The starting design is a 126-residue nanobody directed at a DUF4388 domain-containing protein from Thermus. The target sequence may represent just one domain of that protein.

Target sequence: MALFGSLDALPLEELLQLLAHKEGALEIWNLKDIPATTIYLKPGYIRSVDQGGRPLEALSAKATLQALLRARRGSFEFLPGAKPKHKVRLN

Starting nanobody: QVQLQESGGGLVQAGGSLRLSCAASGNTISDYNMGWYRQAPGKERELVASILVFGFTNYADSVKGRFTISRDNAKNTVYLQMNSLKPEDTAVYYCAAADDLFRLGLISGEDEWDYWGQGTQVTVSS

Modelled complex:
Amino acid sequence: MALFGSLDALPLEELLQLLAHKEGALEIWNLKDIPATTIYLKPGYIRSVDQGGRPLEALSAKATLQALLRARRGSFEFLPGAKPKHKVRLN
Amino acid sequence: QVQLQESGGGLVQAGGSLRLSCAASGNTISDYNMGWYRQAPGKERELVASILVFGFTNYADSVKGRFTISRDNAKNTVYLQMNSLKPEDTAVYYCAAADDLFRLGLISGEDEWDYWGQGTQVTVSS
């Protein structure tokens, strides 16, 4: 079942704590100065951080996550079991 | 790019309490996973407690219920509150930081931490 909400009600830190043991895609949009971003999760880690359907390289992914941690607005949706169509993995 | 300095160690009687501090400079700890390790004489360094950027905390079984890790981003400092201390808690305690934001669970391998403090001695007398 998909979850939908707003970062001003549930910040990314708390959202990732809830999702840390799950597999799926966390889609985030309506951000300030940050492109729409998809975080692909595996139990215990972030598999990739995608923008525009493309995986970010590790340094860009880290910078994006740091910015998202400070975001005060944005919409999110979690899609259980969703996987990227690429094989890139952060790590 | 981050320097860590521990403080608050010392000699304490069994049953007592200490609060260790780890002050960071050079970068903000809000962007780092933080942890406390300890090393007793003749033993390997072991993870005591960690707090991830995303707020996830982990504790060694031997300290659960007695130790609490916390961070104060305004003071750029992480703390280890140690209560009900036992002689087997005697060790040098090290603060560590990692910028691996891709982990959402336990970070326990010593080589997974990028920055280390110099250590502070905690001695618990019986």

All structures and binding outcomes here are computed predictions, not measurements. Residues are numbered sequentially along each chain, not by an antibody convention.

The nanobody sits against the target's helices and a neighboring strand. From CDR3, F102 nestles among target I46, A58, A61, K62, L65 and L90, while L104 lies against A20, G44, Y45 and I46. Their backbones hydrogen-bond to those of target I46 and G44, respectively. CDR2 presents V53, F54 and F56 to the helices. Binder D31 and D99 form salt bridges with target R70 and K62.

Each mutant is compared with the baseline, the best design so far, which changes only when a mutant outperforms it.

The first mutant is F56->M + L104->S. F56 rests against target Q17 and A20, and L104 covers the patch around G44 and Y45. In silico, the mutant's affinity falls far below the baseline's, and no dependable binding arrangement emerges. Serine is small and polar, so it may leave the leucine's patch uncovered, although the methionine could also contribute.

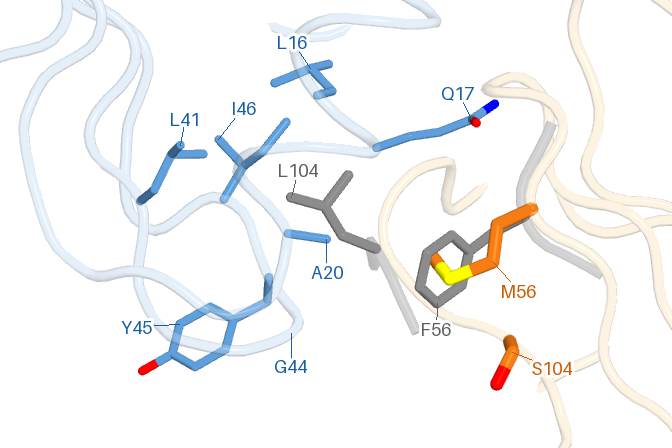
L104->S + F56->M laid onto the baseline pose near target Q17, A20, Y45 and I46, with old side chains in gray, new ones in orange and target residues in blue. Dashes in these pictures mark polar contacts in a single prediction; a bond that most other predictions lack is treated as absent in the text.

F102->V + L104->W alters both CDR3 residues that touch target I46. The predicted outcome for engagement of the target is a large loss, with the nanobody's placement left uncertain. One side chain shrinks while the other grows. Extra bulk at one site is unlikely to fill a gap at another, though the two effects cannot be separated here.

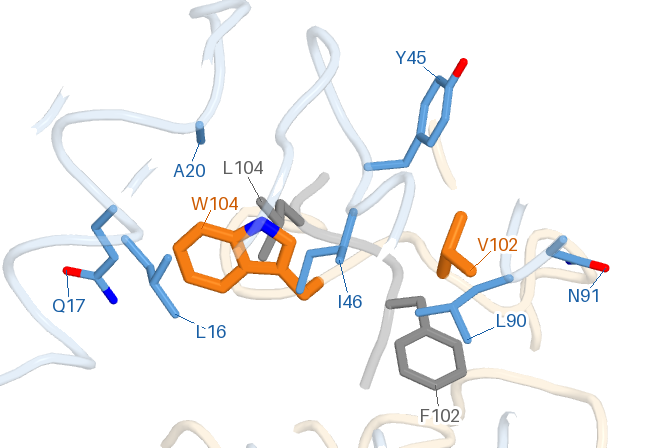
L104->W + F102->V with target L16, A20, Y45, I46 and L90.

F54->R replaces a ring that contacts target E13, L16 and L69, at a position whose backbone hydrogen-bonds to Q17. With this edit, the modelled complex seems much more loosely bound and has no reliable geometry. Arginine might in principle pair with E13, but it also brings a charge up against two leucines. Since this edit stands alone, it suggests that nonpolar contact matters more here than a possible salt bridge.

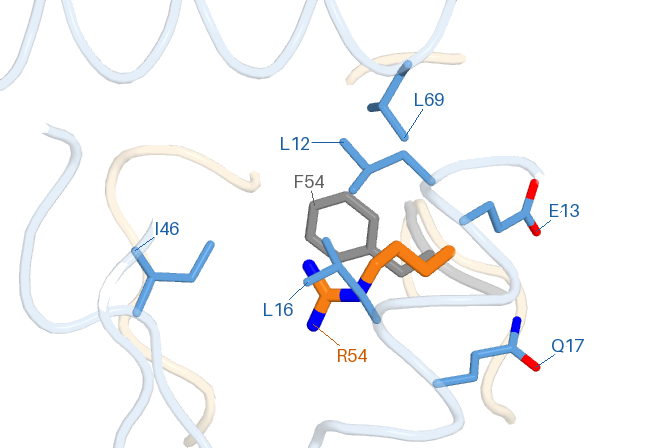
F54->R laid onto the baseline pose beside target E13, L16, Q17 and L69.

F54->N + F102->W changes the ring beside target L16 and L69 and the ring enclosed by I46, A61 and L65. Computed affinity declines steeply, and the position of the nanobody cannot be established. Asparagine offers little nonpolar surface, and tryptophan may be too wide for the space that phenylalanine occupies. Either could account for the result.

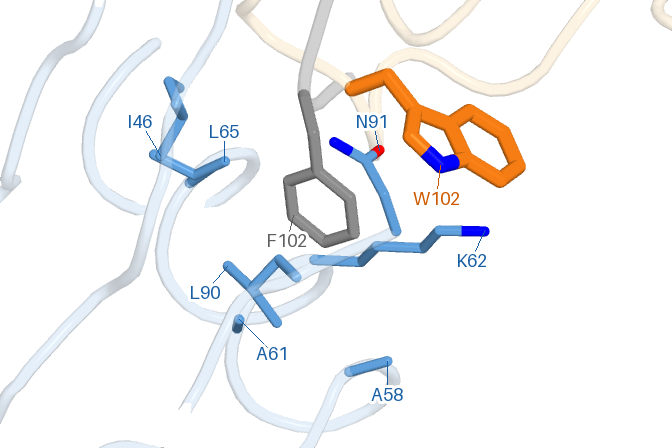
F102->W laid onto the baseline pose among target I46, A61, K62, L65 and L90.

In F54->R + L104->V, the edited residues are those facing target L16 and L69 on one side and G44 through I46 on the other. The predicted effect on engagement is a severe loss, again without a trustworthy structure. F54->R is already damaging by itself, so this mutant says little about valine except that it provides no rescue.

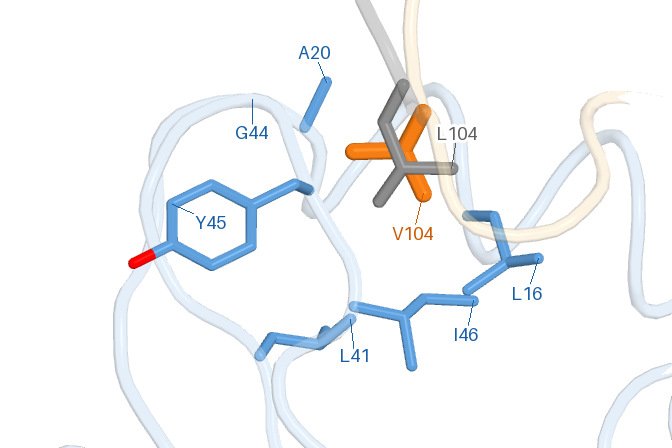
L104->V near target A20, G44, Y45 and I46.

G105->N adds a side chain to a CDR3 residue that only grazes target G44. The complex seems about as tightly bound in the prediction, so the baseline is retained. The asparagine makes fuller contact with G44. There appears to be room for a modest side chain here, but added contact need not bring added stability.

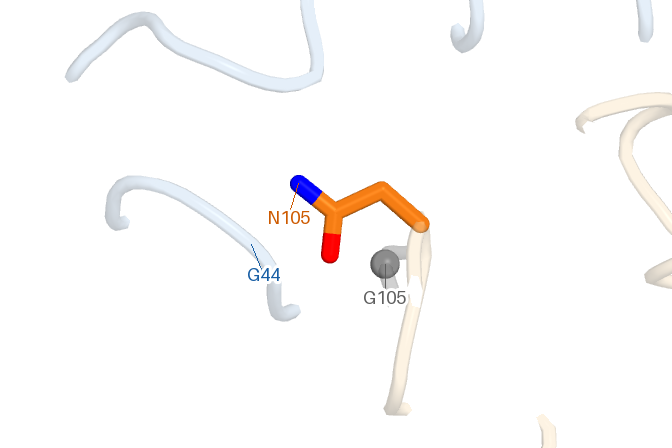
G105->N beside target G44.

F54->W + F102->R replaces the phenylalanines that lie against target L69 and L65, respectively. In silico, affinity drops sharply, and no convincing complex forms. Arginine at 102 would put a positive charge in largely nonpolar surroundings and close to target K62. That is a plausible cause, but the larger ring at 54 may also fit poorly.

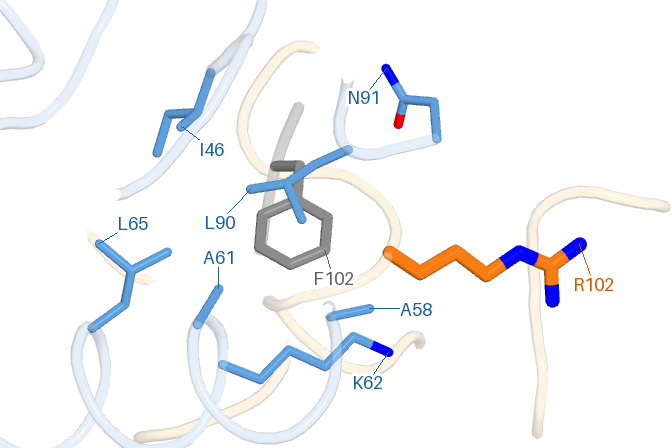
F102->R laid onto the baseline pose among target I46, A61, K62, L65 and L90.

F102->V + L104->V changes the two residues whose backbones bond to target I46 and G44. The computed outcome is a major loss of engagement, with no well-defined docking. Both replacements are hydrophobic, but valine is shorter than either original and branches next to the backbone. The inference is that these sites need reach and shape as well as nonpolar character.

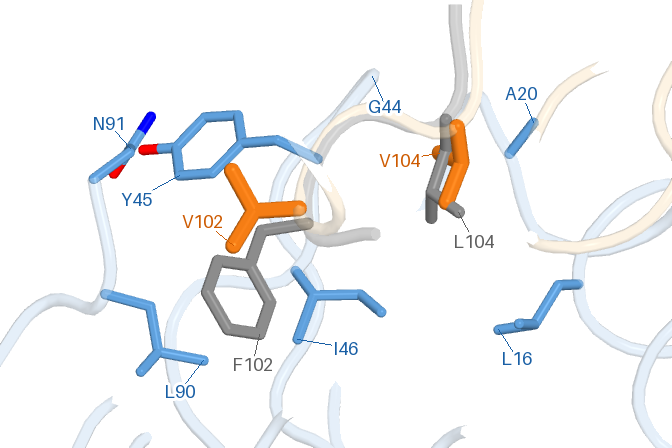
F102->V + L104->V with target A20, G44, Y45, I46 and L90.

F56->I replaces the CDR2 ring resting on target Q17 and A20. With this edit, the modelled complex seems more tightly bound, and the mutant becomes the baseline. Isoleucine keeps the Q17 contact and gives up A20. Elsewhere, binder D31 gains a hydrogen bond to target Q66, F54 reaches target I46, and G105 forms a backbone hydrogen bond with target G44. The smaller side chain may let the nanobody settle more closely, so that giving up one contact allows others to form.

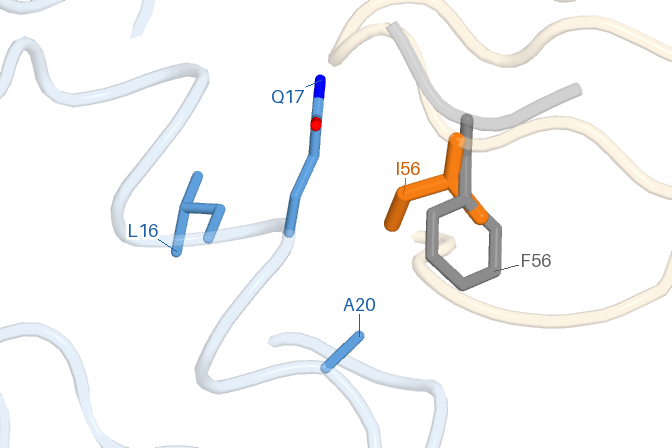
F56->I beside target L16, Q17 and A20.

L101->I + L104->D edits two CDR3 leucines. L101 now touches target K62 and L65, while L104 still spans A20, G44, Y45 and I46. Predicted affinity falls far below that of the baseline, and the binding mode is unresolved. Covering an aspartate with this uncharged patch would strip water from it without supplying an opposite charge. The subtler change at 101 cannot be judged separately.

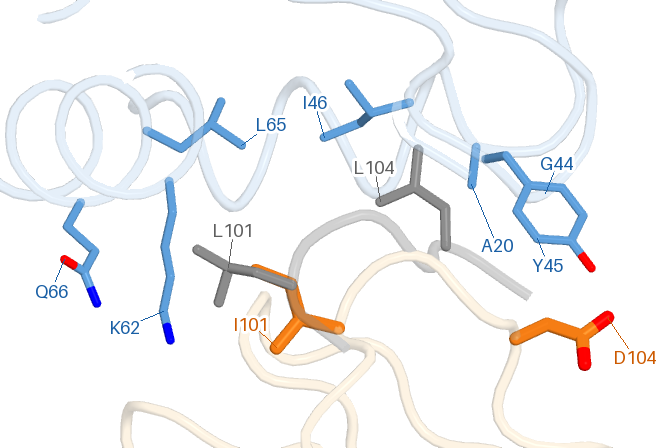
L104->D + L101->I laid onto the baseline pose near target G44, Y45, I46, K62 and L65.

I56->P + L101->F changes the residue against target Q17 and the one against K62 and L65. The predicted outcome for engagement is an improvement, and both edits pass into the baseline. Proline still touches Q17, while phenylalanine extends across K62, L65 and Q66. Binder S30 gains a hydrogen bond to target Q66 that involves the backbone. Meanwhile the F54 bond to target Q17, the D99 salt bridge to target K62 and the F102 contact with target A58 disappear. A broad ring lying along the helix may outweigh those losses, although the gain belongs to the pair of edits.

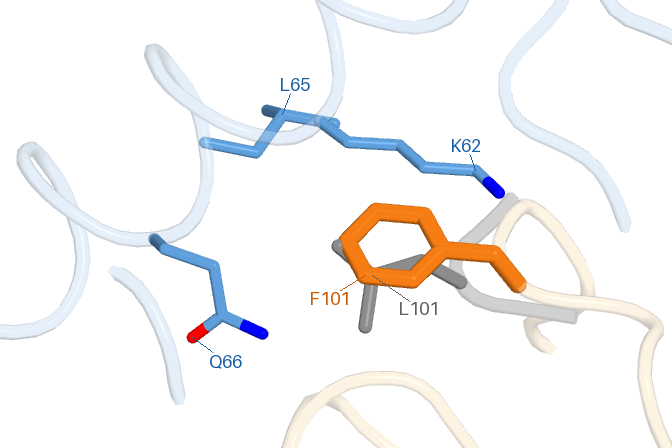
L101->F against target K62, L65 and Q66.

S30->N + D100->G alters the CDR1 serine bonded to target Q66 and a CDR3 aspartate that just brushes Y45. The complex seems far more loosely bound in the model. Neither new residue holds a lasting contact with the target. Binder D31 trades its hydrogen bond to target Q66 for a salt bridge with K62, and L104 picks up target L16. However, F54 loses target I46, and G105 loses its backbone bond to target G44. These scattered changes suggest a shift in seating, perhaps because glycine loosens CDR3 or because the CDR1 bond is gone.

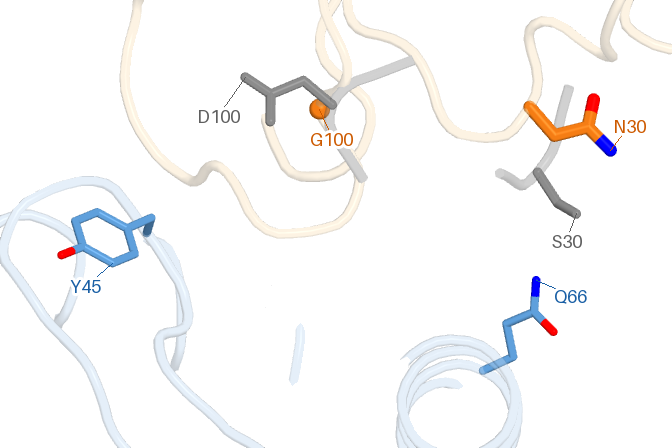
S30->N + D100->G with target Y45 and Q66.

F102->M + L104->M replaces the ring among target I46, A61, K62, L65 and L90 and the leucine beside Y45. In silico, affinity declines greatly, and the nanobody has no credible placement. Methionine is nonpolar and long, but it is also flexible and unbranched. It may fail to reproduce the shape needed at one or both sites.

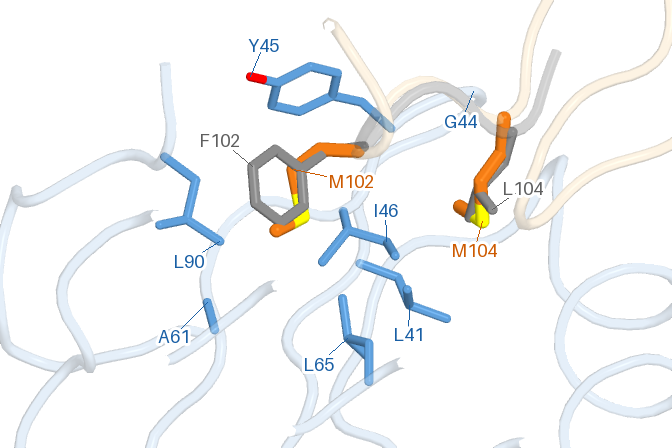
L104->M + F102->M with target G44, Y45, I46, A61, L65 and L90.

F54->I + G55->D edits adjacent CDR2 residues. F54 now lies among target L16, I46, L65 and L69, and G55 is only just in touch with E13. The computed effect on engagement is a large loss. Isoleucine merely skims the four residues that the ring contacted, aspartate sits at the fringe of target E13 and Q17, and binder G105 loses its bond to target G44. Isoleucine is probably too short for this hollow, and the new negative charge may be repelled by E13.

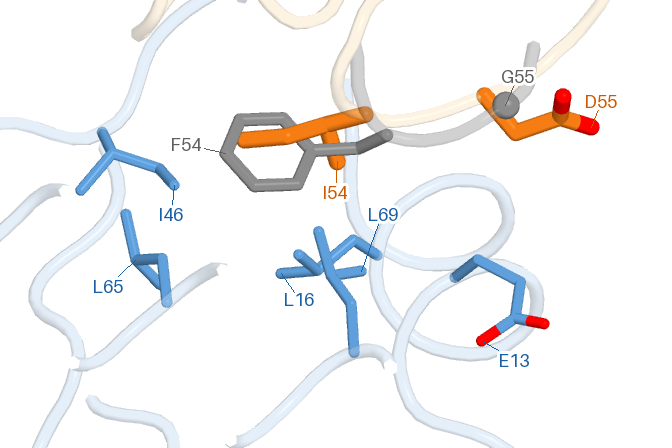
F54->I + G55->D with target E13, L16, I46, L65 and L69.

P56->I + G105->S changes the proline against target Q17 and the glycine bonded to G44. With these edits, the predicted complex seems more tightly bound, and both are carried forward. The restored isoleucine contacts Q17. Serine preserves the backbone bond and also fits against G44. It may add a little surface and steady the loop, but asparagine also touched G44 without a predicted gain, and the return of isoleucine could be responsible instead.

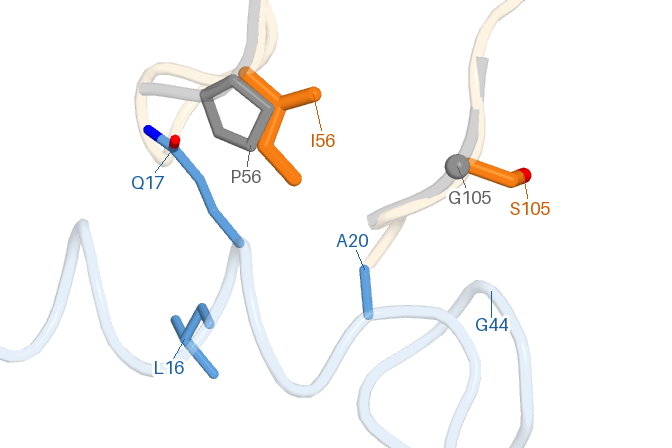
P56->I + G105->S with target L16, Q17, A20 and G44.

D100->L + F102->V combines an edit at a residue with no persistent target contact and one at the ring beside target I46 and L65. Modelled affinity ends up far below the baseline's, with no reliable picture of the complex. Every mutant containing V102 has fared this way, which points toward the missing ring. Each has a second edit, however, and D100 could help shape the loop without touching the target.

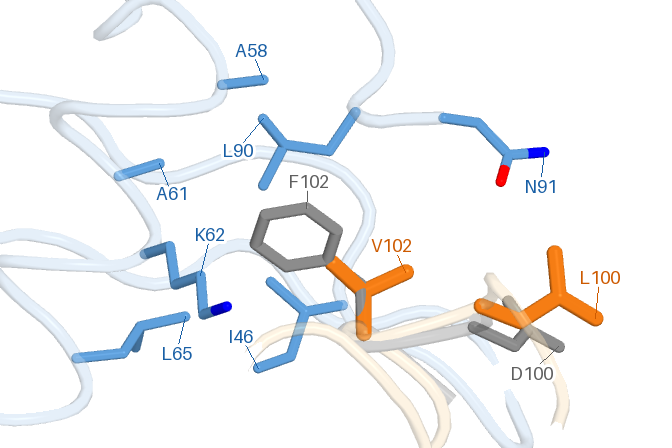
F102->V + D100->L near target I46, A61, K62, L65 and L90.

F101->V + S105->G alters the ring spanning target K62, L65 and Q66 and the serine against G44. The predicted outcome for engagement is a heavy loss. Valine reaches only K62, while glycine keeps the backbone bond to G44 but loses the snug contact. Earlier baselines tolerate G105, so the reduced coverage of the helix is the likelier cause, though it is not isolated.

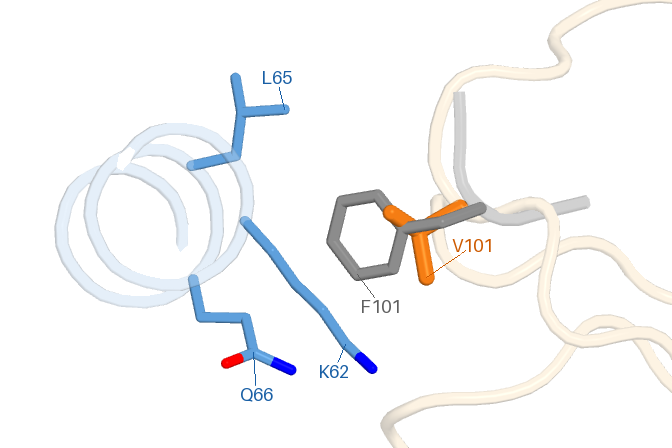
F101->V beside target K62, L65 and Q66.

V53->T + S105->Y changes a valine that now lightly touches target Q66 and the serine bonded to G44. The modelled complex seems much more loosely bound. Threonine makes only glancing contact with target L69. Tyrosine spreads over target A20, H21, P43 and G44, but the backbone bond at 105 is lost, as is the bond from binder S30 to target Q66. The large ring may nudge the nanobody out of position, although a contribution from threonine cannot be excluded.

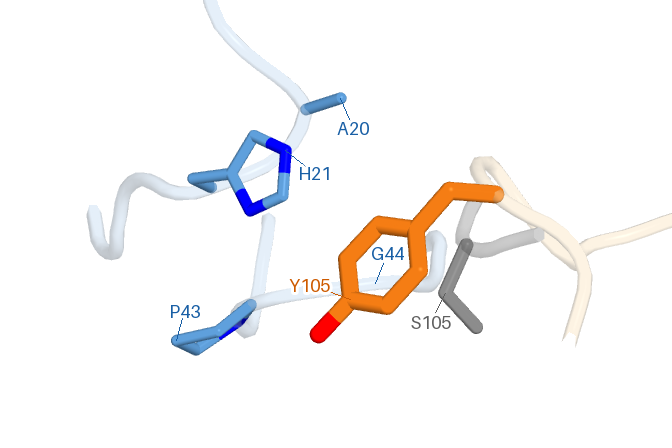
S105->Y with target A20, H21, P43 and G44.

The best design overall is the baseline that differs from the start by F56->I + L101->F + G105->S. It is predicted to bind far better than the starting nanobody, and its modelled interface is well defined.

Final nanobody: QVQLQESGGGLVQAGGSLRLSCAASGNTISDYNMGWYRQAPGKERELVASILVFGITNYADSVKGRFTISRDNAKNTVYLQMNSLKPEDTAVYYCAAADDFFRLSLISGEDEWDYWGQGTQVTVSS

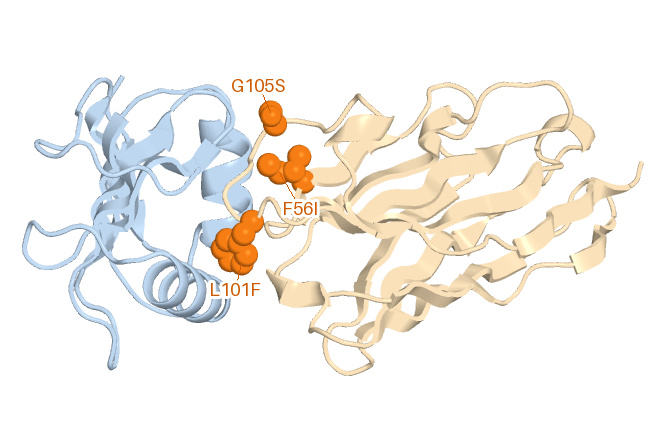
The whole final complex, with the target in pale blue, the binder in pale orange and the side chains that differ from the start as orange spheres.

Against this target, the predictions favor a closely fitted nonpolar core. Binder F54 fills the space among target L16, I46, L65 and L69. F102 sits among target I46, A61, K62, L65 and L90, and L104 covers target L16, A20 and G44 through I46. Every mutant that alters one of these three is predicted to bind far worse, although only F54->R is tested alone. Backbone hydrogen bonds from binder 102 to target I46, and from 104 and 105 to target G44, appear to hold CDR3 in register.

Around that core, the favored design has a compact nonpolar residue at 56 against target Q17, an aromatic ring at 101 along target K62, L65 and Q66, and a small residue such as serine at 105. Binder S30 and D31 supply hydrogen bonds to target Q66. The predictions argue against putting charged or small polar residues in the core, shortening or enlarging its side chains, or adding a bulky ring at 105. They also caution against accepting a new salt bridge or a wider contact at the expense of the existing hydrogen bonds to target G44 and Q66.